The target was a DUF4468 domain-containing protein from Flavobacteriaceae: MSKKLILLFLLSCFCMTGQTNDNSKVETYTSRKGIYQIKYAPENWILTESTDWDVQFNDKYNLVNAYFIEYDYFISDKKLKSTIEDEYKEFGKIKNLKIYKKKINDLTVNYFECELDYKDFLYKYQGFIYNGKGGSIQMQYGAQAEAIEQNQNIIDELNNGISIIN

The starting binder was a nanobody (VHH): QVQLQESGGGLVQPGGSLRLSCAASGFTFSSSVMYWVRQAPEKGLEWVSTIQPDGDTTYYKDSVKGRFTVSRDNAKNTLYLQMNSLKPEDAAQYYCAAPGDRPYLGLWYRGQGTQVTVSS

Structure prediction before any mutation:
Amino acid sequence: MSKKLILLFLLSCFCMTGQTNDNSKVETYTSRKGIYQIKYAPENWILTESTDWDVQFNDKYNLVNAYFIEYDYFISDKKLKSTIEDEYKEFGKIKNLKIYKKKINDLTVNYFECELDYKDFLYKYQGFIYNGKGGSIQMQYGAQAEAIEQNQNIIDELNNGISIIN
Amino acid sequence: QVQLQESGGGLVQPGGSLRLSCAASGFTFSSSVMYWVRQAPEKGLEWVSTIQPDGDTTYYKDSVKGRFTVSRDNAKNTLYLQMNSLKPEDAAQYYCAAPGDRPYLGLWYRGQGTQVTVSS
């Protein structure tokens, strides 16, 4: 993952707590090339756009980070594995890396999961690469292990919000 | 260099109170989200509380809501956790934490922790 200049916004001071209903709000992010959209619940995810082409989501407690990247090129499984391994090498050796095919809506993606021990905490990462029209997209989640486990439902919801614009 | 140092832990009876402090340096504390997390023996890290830079926006794990109060003094670069009505399940090593340099990786800075023991 490249070190792009990312314009980060602090978590919003306004807090929309406790509201869950049948008509939950859904917001839509349209990818830079106009090929993909991400529908998300703003009660669960705060979106921060960069001055670059990347976008980041954080849960409202800022425990789980999600990162969406749109590439002009295709990414093979071999490139994905080496990219993941290289990303964390300054902090330690990742372990339990799994890469497998998974269906997310109408997309068949290369999904990955891995772990990292860093300064006495276990961190977990998961995400995917999809090679589609015009290049590829990548979604990636990272946090300490229990935060991932306790928030897997909103991670799954955000993944399922990703689709191709027809 | 980021440094976080927790203090204020100790032994307390069920129903008792403790106040934890976290002295911070090496980063712009007044602009940073801060966390309290805890870890009991043989258990994973558990999030306890989040406080925004403004000091007014706070969040709590449901099991501590109403009993714990997070606060900060940005002039003194200090984070606090007031713990009231302590229960045996609150016994843990408590850490303060801040987001790291690589927020997209989810890595945190954290201190050495301070031990809270609740005797029964």
């Amino acid at each position: 993952m490249s070190k792009k200049l990312i314009l980060l916004f602090l978590l919003s001071c306004f807090c929309m707590t406790g509201q869950t209903n049948d008509n939950s709000k859904v917001e839509t992010y349209t990818s830079r090339k106009g090929i993909y959209q991400i529908k998300y619940a703003p009660e669960n995810w705060i979106l921060t756009e960069s001055t670059d082409w990347d976008v980041q989501f954080n849960d409202k407690y800022n425990l789980v980070n999600a990162y969406f990247i749109e590439y002009d090129y295709f990414i093979s499984d071999k490139k994905l594995k080496s990219t993941i391994e290289d990303e964390y090498k300054e902090f330690g050796k990742i372990k339990n890396l799994k890469i497998y095919k998974k269906k997310i809506n109408d997309l068949t993606v290369n999904y990955f999961e891995c772990e990292l021990d860093y300064k006495d905490f276990l961190y977990k990462y998961q995400g995917f690469i999809y090679n589609g029209k015009g290049g590829s997209i990548q979604m990636q989640y990272g946090a300490q292990a229990e935060a991932i486990e306790q928030n897997q439902n909103i991670i799954d919801e955000l993944n399922n919000g990703i689709s191709i614009i027809n | 260099q980021v440094q976080l140092q927790e203090s204020g832990g100790g032994l307390v009876q069920p129903g008792g109170s403790l106040r934890l402090s976290c002295a911070a340096s090496g980063f712009t504390f007044s602009s940073s989200v801060m966390y309290w997390v805890r870890q009991a023996p043989e258990k994973g890290l558990e999030w306890v509380s989040t406080i925004q830079p403004d000091g007014d926006t706070t969040y709590y794990k449901d099991s501590v809501k109403g009993r714990f109060t997070v606060s900060r003094d940005n002039a003194k670069n200090t984070l606090y956790l007031q713990m009231n009505s302590l229960k045996p399940e609150d016994a843990a090593q408590y850490y303060c934490a801040a987001p790291g340099d690589r927020p997209y990786l989810g890595l945190w800075y954290r201190g050495q922790g301070t031990q809270v023991t609740v005797s029964s």

Residues are numbered sequentially along each chain, without an antibody numbering scheme. The structures were models, and every effect on binding was likewise computed rather than measured.

The site had two main parts. A target loop running from K60 to L63 met the binder's CDR1, CDR2 and framework residue W47. An aromatic surface, formed by the target's helical Y88 and F91 and its strand residues Y118, Y123 and Y125, received CDR3. Each step below modified the baseline, meaning the best design so far, and was judged against it.

## Step 1: L107->F

The binder's L107, in CDR3, lay against target F91, Y118 and Y123. When L107->F was introduced, the prediction was tighter binding, and the variant became the baseline. Phenylalanine kept those neighbours and also reached target L116. The larger, flat side chain probably filled this aromatic pocket more completely.

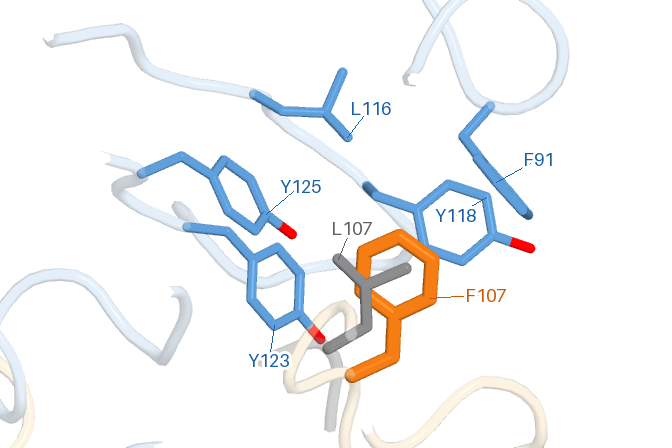
L107->F beside target F91, L116, Y118 and Y123, with the old side chain gray, the new one orange and target residues blue. Here and below, any dashes link polar atoms that lie close in one sampled model; only those that persist from model to model count as bonds in the text.

## Step 2: D54->S and G100->D

Neither D54 in the binder's CDR2 nor G100 in its CDR3 had a lasting contact with the target. In predicted binding, the double variant was improved, and both replacements were carried forward. The new residues also stayed clear of the target, while binder R102 lost its salt bridge to target E90. The contacts did not explain the gain, and neither replacement could be credited alone.

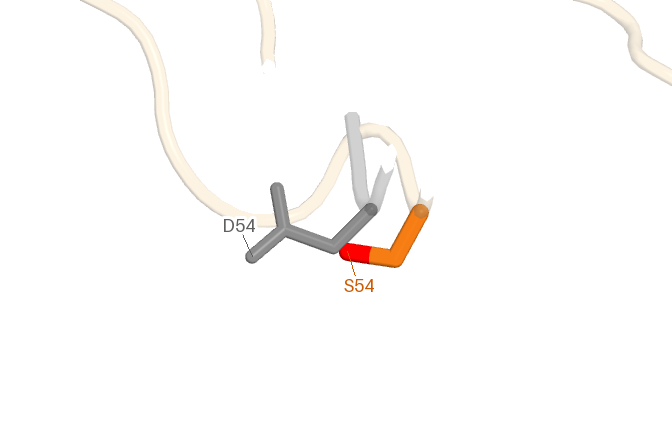
D54->S, with no target residue near enough to be drawn.

## Step 3: F107->V

Binder F107 sat among target F91, L116, Y118 and Y123. In terms of modelled binding, F107->V was a setback from the baseline, so phenylalanine stayed. Valine touched only F91 and Y118, and was probably too short for the pocket. Elsewhere, binder R102 regained its salt bridge to target E90, while binder Y35 lost a hydrogen bond to target N62.

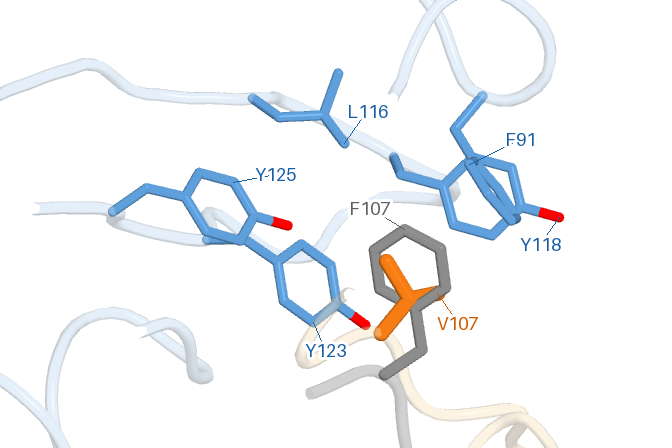
F107->V among target F91, L116, Y118, Y123 and Y125.

## Step 4: Y35->F

In CDR1, binder Y35 rested on target N62 and L63 and hydrogen-bonded to both the backbone and side chain of N62. Where Y35->F was made, computed affinity climbed, and the replacement was kept. The ring held its packing without the hydroxyl. Binder Q52 now hydrogen-bonded to N62, and binder T50 settled against target Y61. The hydroxyl's bonds may not have repaid the cost of taking it out of water, or its removal may have let neighbouring residues fit better.

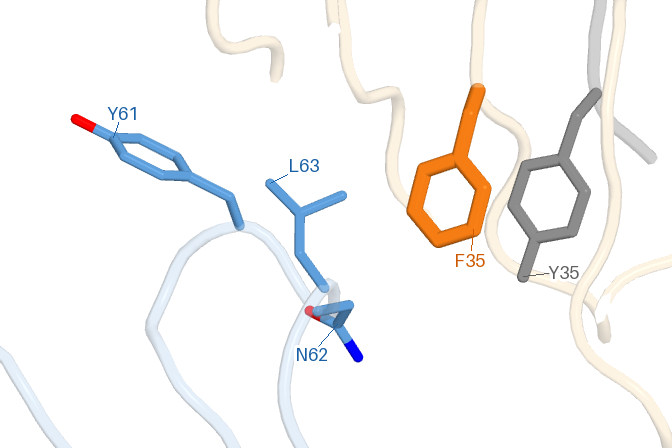
Y35->F next to target Y61, N62 and L63.

## Step 5: G106->M

The binder's G106, in CDR3, only grazed target N65, Y123, G142, A143 and Q144. With G106->M in place, the binder was expected to bind far worse, and glycine was retained. Methionine pressed against target N65, Y67, Y125, Y141 and G142, but binder W108 came away from target Q144. Glycine probably let the loop lie close to the target's strands, in a fit that a long side chain disturbed despite its added contacts.

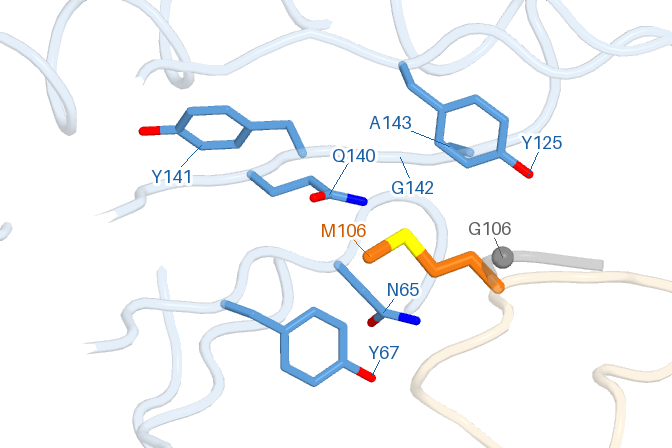
G106->M with target N65, Y67, Y125, Y141 and G142.

## Step 6: T50->V

Binder T50, in CDR2, leaned on target Y61 and hydrogen-bonded to its backbone. Introducing T50->V gave looser predicted binding, and the baseline stood. Valine, similar in shape but lacking a hydroxyl, touched target L63 instead. The binder's framework gained contacts with target E146 and Q150, but its L45 lost those with Q144 and E146, and its F35 parted from target N62. The threonine hydroxyl seemed to help hold the target loop in register.

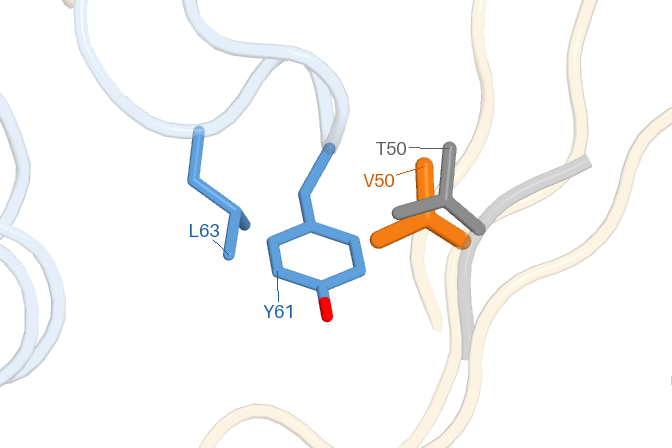
T50->V beside target Y61 and L63.

## Step 7: F107->L

This replacement restored the binder's original leucine where F107 contacted target F91, L116, Y118 and Y123. As modelled, binding of the F107->L variant was severely impaired, and it was set aside. Leucine failed to reach L116, and the binder shifted on the target. With valine also inferior, the likeliest reading was that the pocket favored the reach and flat face of a ring over a smaller aliphatic group.

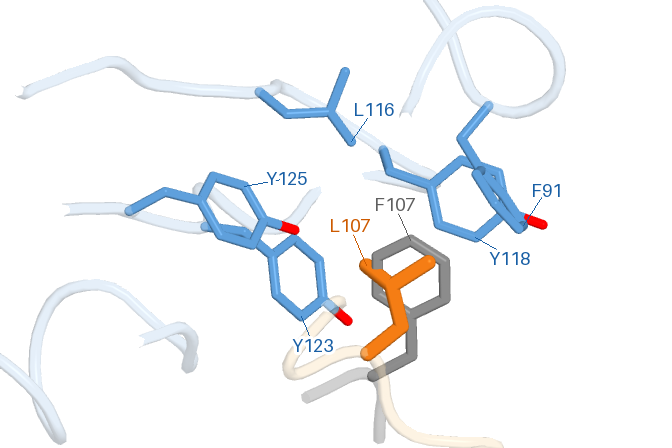
F107->L among target F91, L116, Y118, Y123 and Y125.

## Step 8: V33->Y and P103->L

Binder V33, in CDR1, touched target N62, while the backbone of binder P103, in CDR3, hydrogen-bonded to target N65 and Y67. For predicted binding, the pair was neither a clear gain nor a clear loss, and it was not adopted.

Tyrosine still touched N62. Leucine lay against target Q56 and Y67, keeping the backbone bond to Y67 but not to N65. The binder moved, its Q52 lost the bond to N62, and its Y104 left target W53. Gains and losses may have cancelled, though the two replacements could not be judged separately.

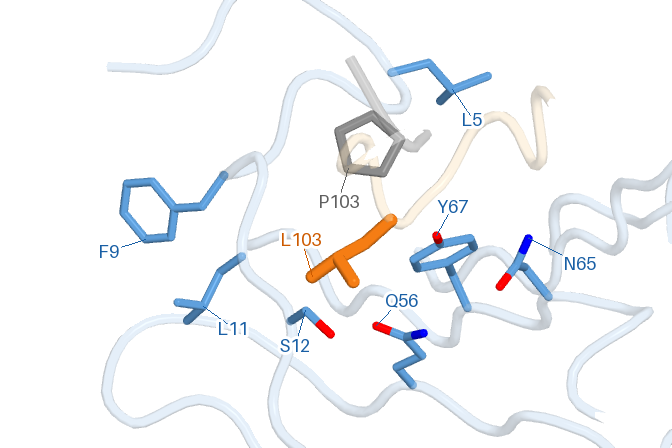
P103->L with nearby target residues, including Q56, N65 and Y67.

## Step 9: Y59->E

The binder's Y59, in CDR2, lay against target K60 and Y61. Where Y59->E was made, predicted affinity fell steeply, so tyrosine remained. The binder could no longer be placed on the target with confidence, leaving no new contacts to interpret. Glutamate might seem a natural partner for K60, but its charge apparently could not substitute for the ring's broad packing surface.

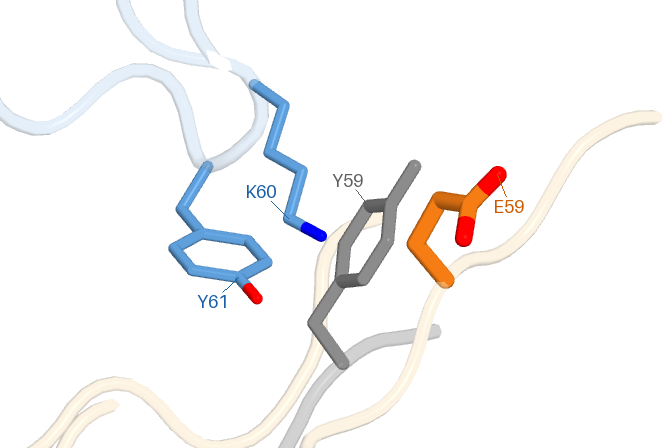
Y59->E with target K60 and Y61.

## Step 10: R102->M

In the baseline, binder R102 of CDR3 rested on target F91, without its original salt bridge to target E90. With R102->M in place, the model suggested weaker binding, and arginine was kept. Methionine touched F91 too, so the contacts offered no explanation. A longer-range attraction between arginine and E90 was one possibility.

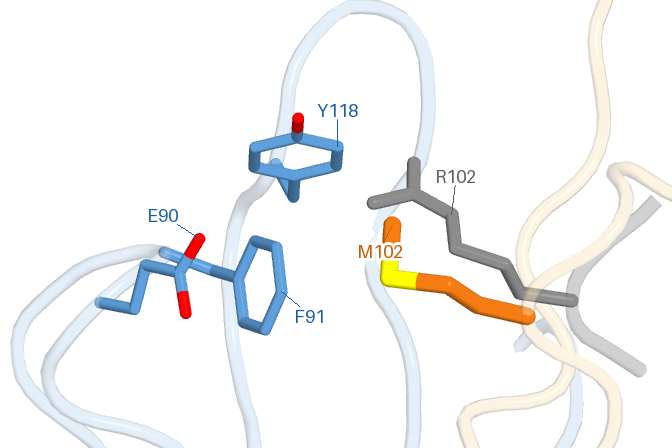
R102->M near target E90, F91 and Y118.

## Step 11: P53->F

Binder P53, in CDR2, made no persistent contact with the target. When P53->F was introduced, computed binding loosened, and the replacement was dropped. Phenylalanine found no stable partner either. The cause was not visible in the contacts, although proline's rigidity may have supported the shape of CDR2.

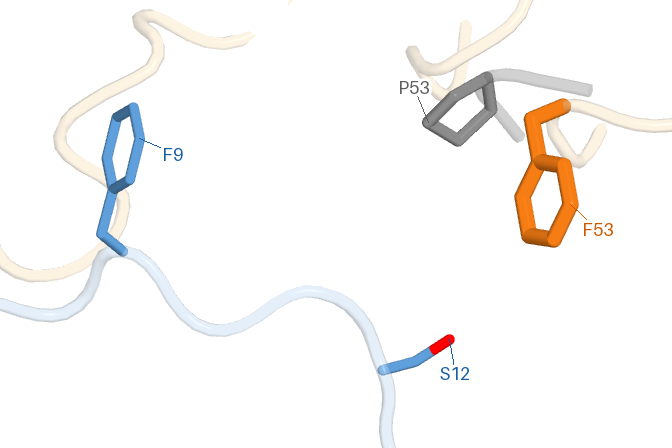
P53->F with target F9 and S12.

## Step 12: Y104->M

In CDR3, binder Y104 touched target W53 and Y67, and its backbone hydrogen-bonded to Y67. In predicted binding, the Y104->M variant was essentially unchanged, and the baseline kept tyrosine. Methionine gave up the packing against Y67 but preserved the W53 contact and the backbone bond. An aromatic ring therefore appeared dispensable here.

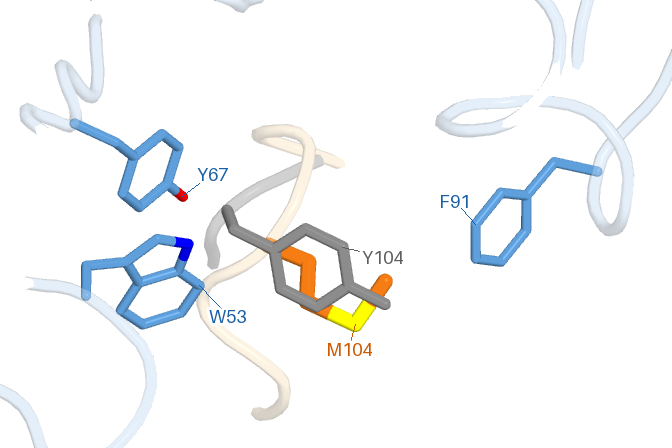
Y104->M beside target W53, Y67 and F91.

## Step 13: Q52->Y

The binder's Q52, in CDR2, hydrogen-bonded to target N62. In terms of computed binding, Q52->Y was an improvement over the baseline and was carried forward. Tyrosine bonded instead to the backbone of target K60. Its longer, stiffer side chain probably delivered a hydroxyl to the loop's main chain with less flexibility to lose than glutamine had.

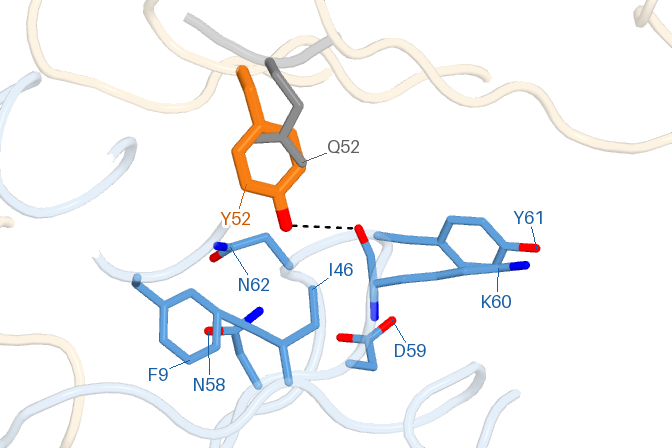
Q52->Y alongside target N58, D59, K60, Y61 and N62.

## Step 14: S31->M

Binder S31, in CDR1, had no regular partner on the target. Where S31->M was made, modelled affinity was roughly preserved, and serine stayed in the baseline. Methionine made no lasting contact either, which suggested that the position lay outside the working interface.

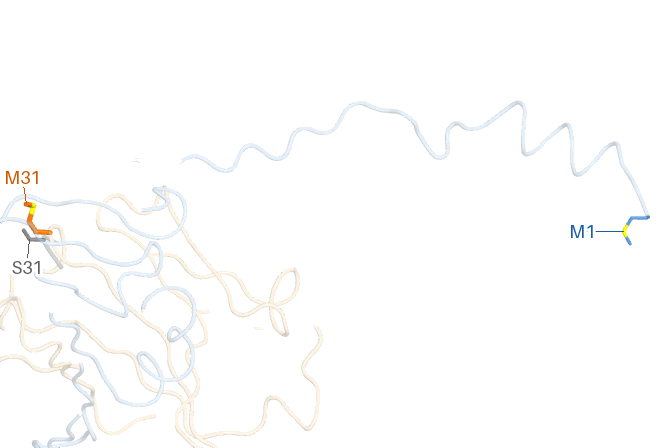
S31->M with target M1.

## Step 15: Y52->E

Binder Y52 hydrogen-bonded to the backbone of target K60. With Y52->E in place, the binder was predicted to bind much more weakly, and tyrosine was retained. Glutamate formed no stable contact, and binder T50 lost its packing against target Y61. Unlike glutamine and tyrosine, charged glutamate cannot donate a side-chain hydrogen bond, which may have been decisive. Repulsion from nearby target D59 could have added to the loss.

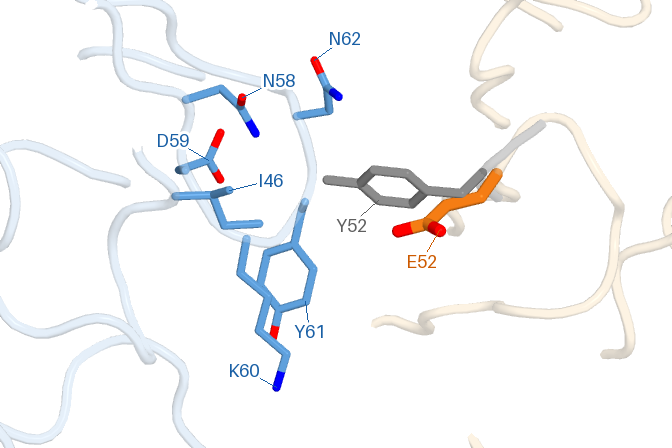
Y52->E alongside target N58, D59, K60, Y61 and N62.

## Step 16: Y59->Q

This replacement put a neutral amide where the ring of binder Y59 met target K60 and Y61. Introducing Y59->Q gave far looser predicted binding, and the baseline was left as it was. The binder changed position, and glutamine only brushed target Q150. Binder V33 and F35 left target N62, with V33 moving onto Y61 and L63, and framework contacts were rearranged. Since glutamine and glutamate both fared badly, loss of the ring was a likelier cause than charge.

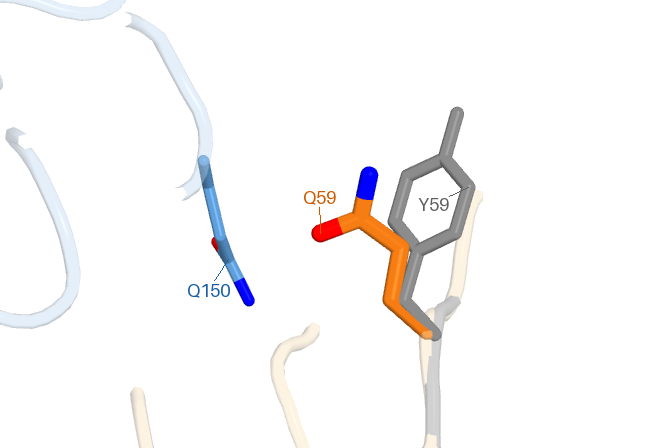
Y59->Q near target Q150, with the old binder laid onto the new pose.

## The resulting design

The best design was the baseline established in step 13: QVQLQESGGGLVQPGGSLRLSCAASGFTFSSSVMFWVRQAPEKGLEWVSTIYPSGDTTYYKDSVKGRFTVSRDNAKNTLYLQMNSLKPEDAAQYYCAAPDDRPYLGFWYRGQGTQVTVSS

It carried Y35->F, Q52->Y, D54->S, G100->D and L107->F. It was predicted to bind far better than the starting nanobody, and its interface was modelled with confidence.

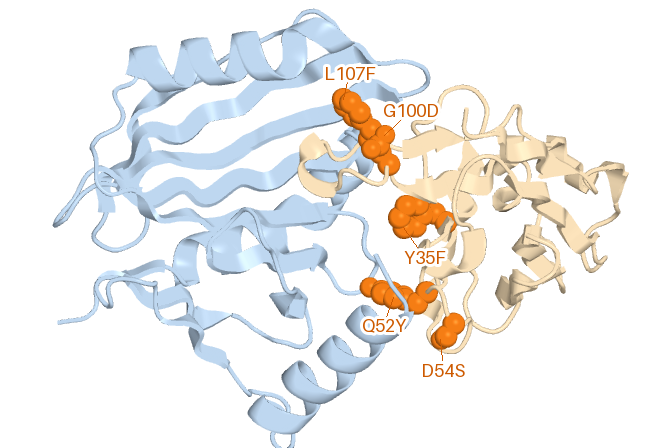
The whole final complex, with the target pale blue, the binder pale orange and the side chains that differ from the start as orange spheres.

## What the target wanted from a binder

On the aromatic surface, the predictions favored phenylalanine at binder position 107, reaching target L116 among F91, Y118 and Y123. They also favored glycine at 106 and arginine at 102 over methionine. Binder L105 and W108 supplied packing and backbone hydrogen bonds, supported by framework L45, W47 and R110, though none of these was varied.

At the target's K60 to L63 loop, the predictions favored a binder with a tyrosine ring at 59, phenylalanine at 35, and hydroxyl-bearing side chains able to reach the target backbone: threonine at 50 and tyrosine at 52. Serine at 54 and aspartate at 100 were supported only as a pair.

The binder tolerated methionine at 31 or 104, and the paired replacements at 33 and 103, without predicted benefit. The models argued against smaller aliphatic residues at 107, bulk at 106, loss of the ring at 59, a carboxylate at 52, removal of the hydroxyl at 50, and phenylalanine in place of proline at 53.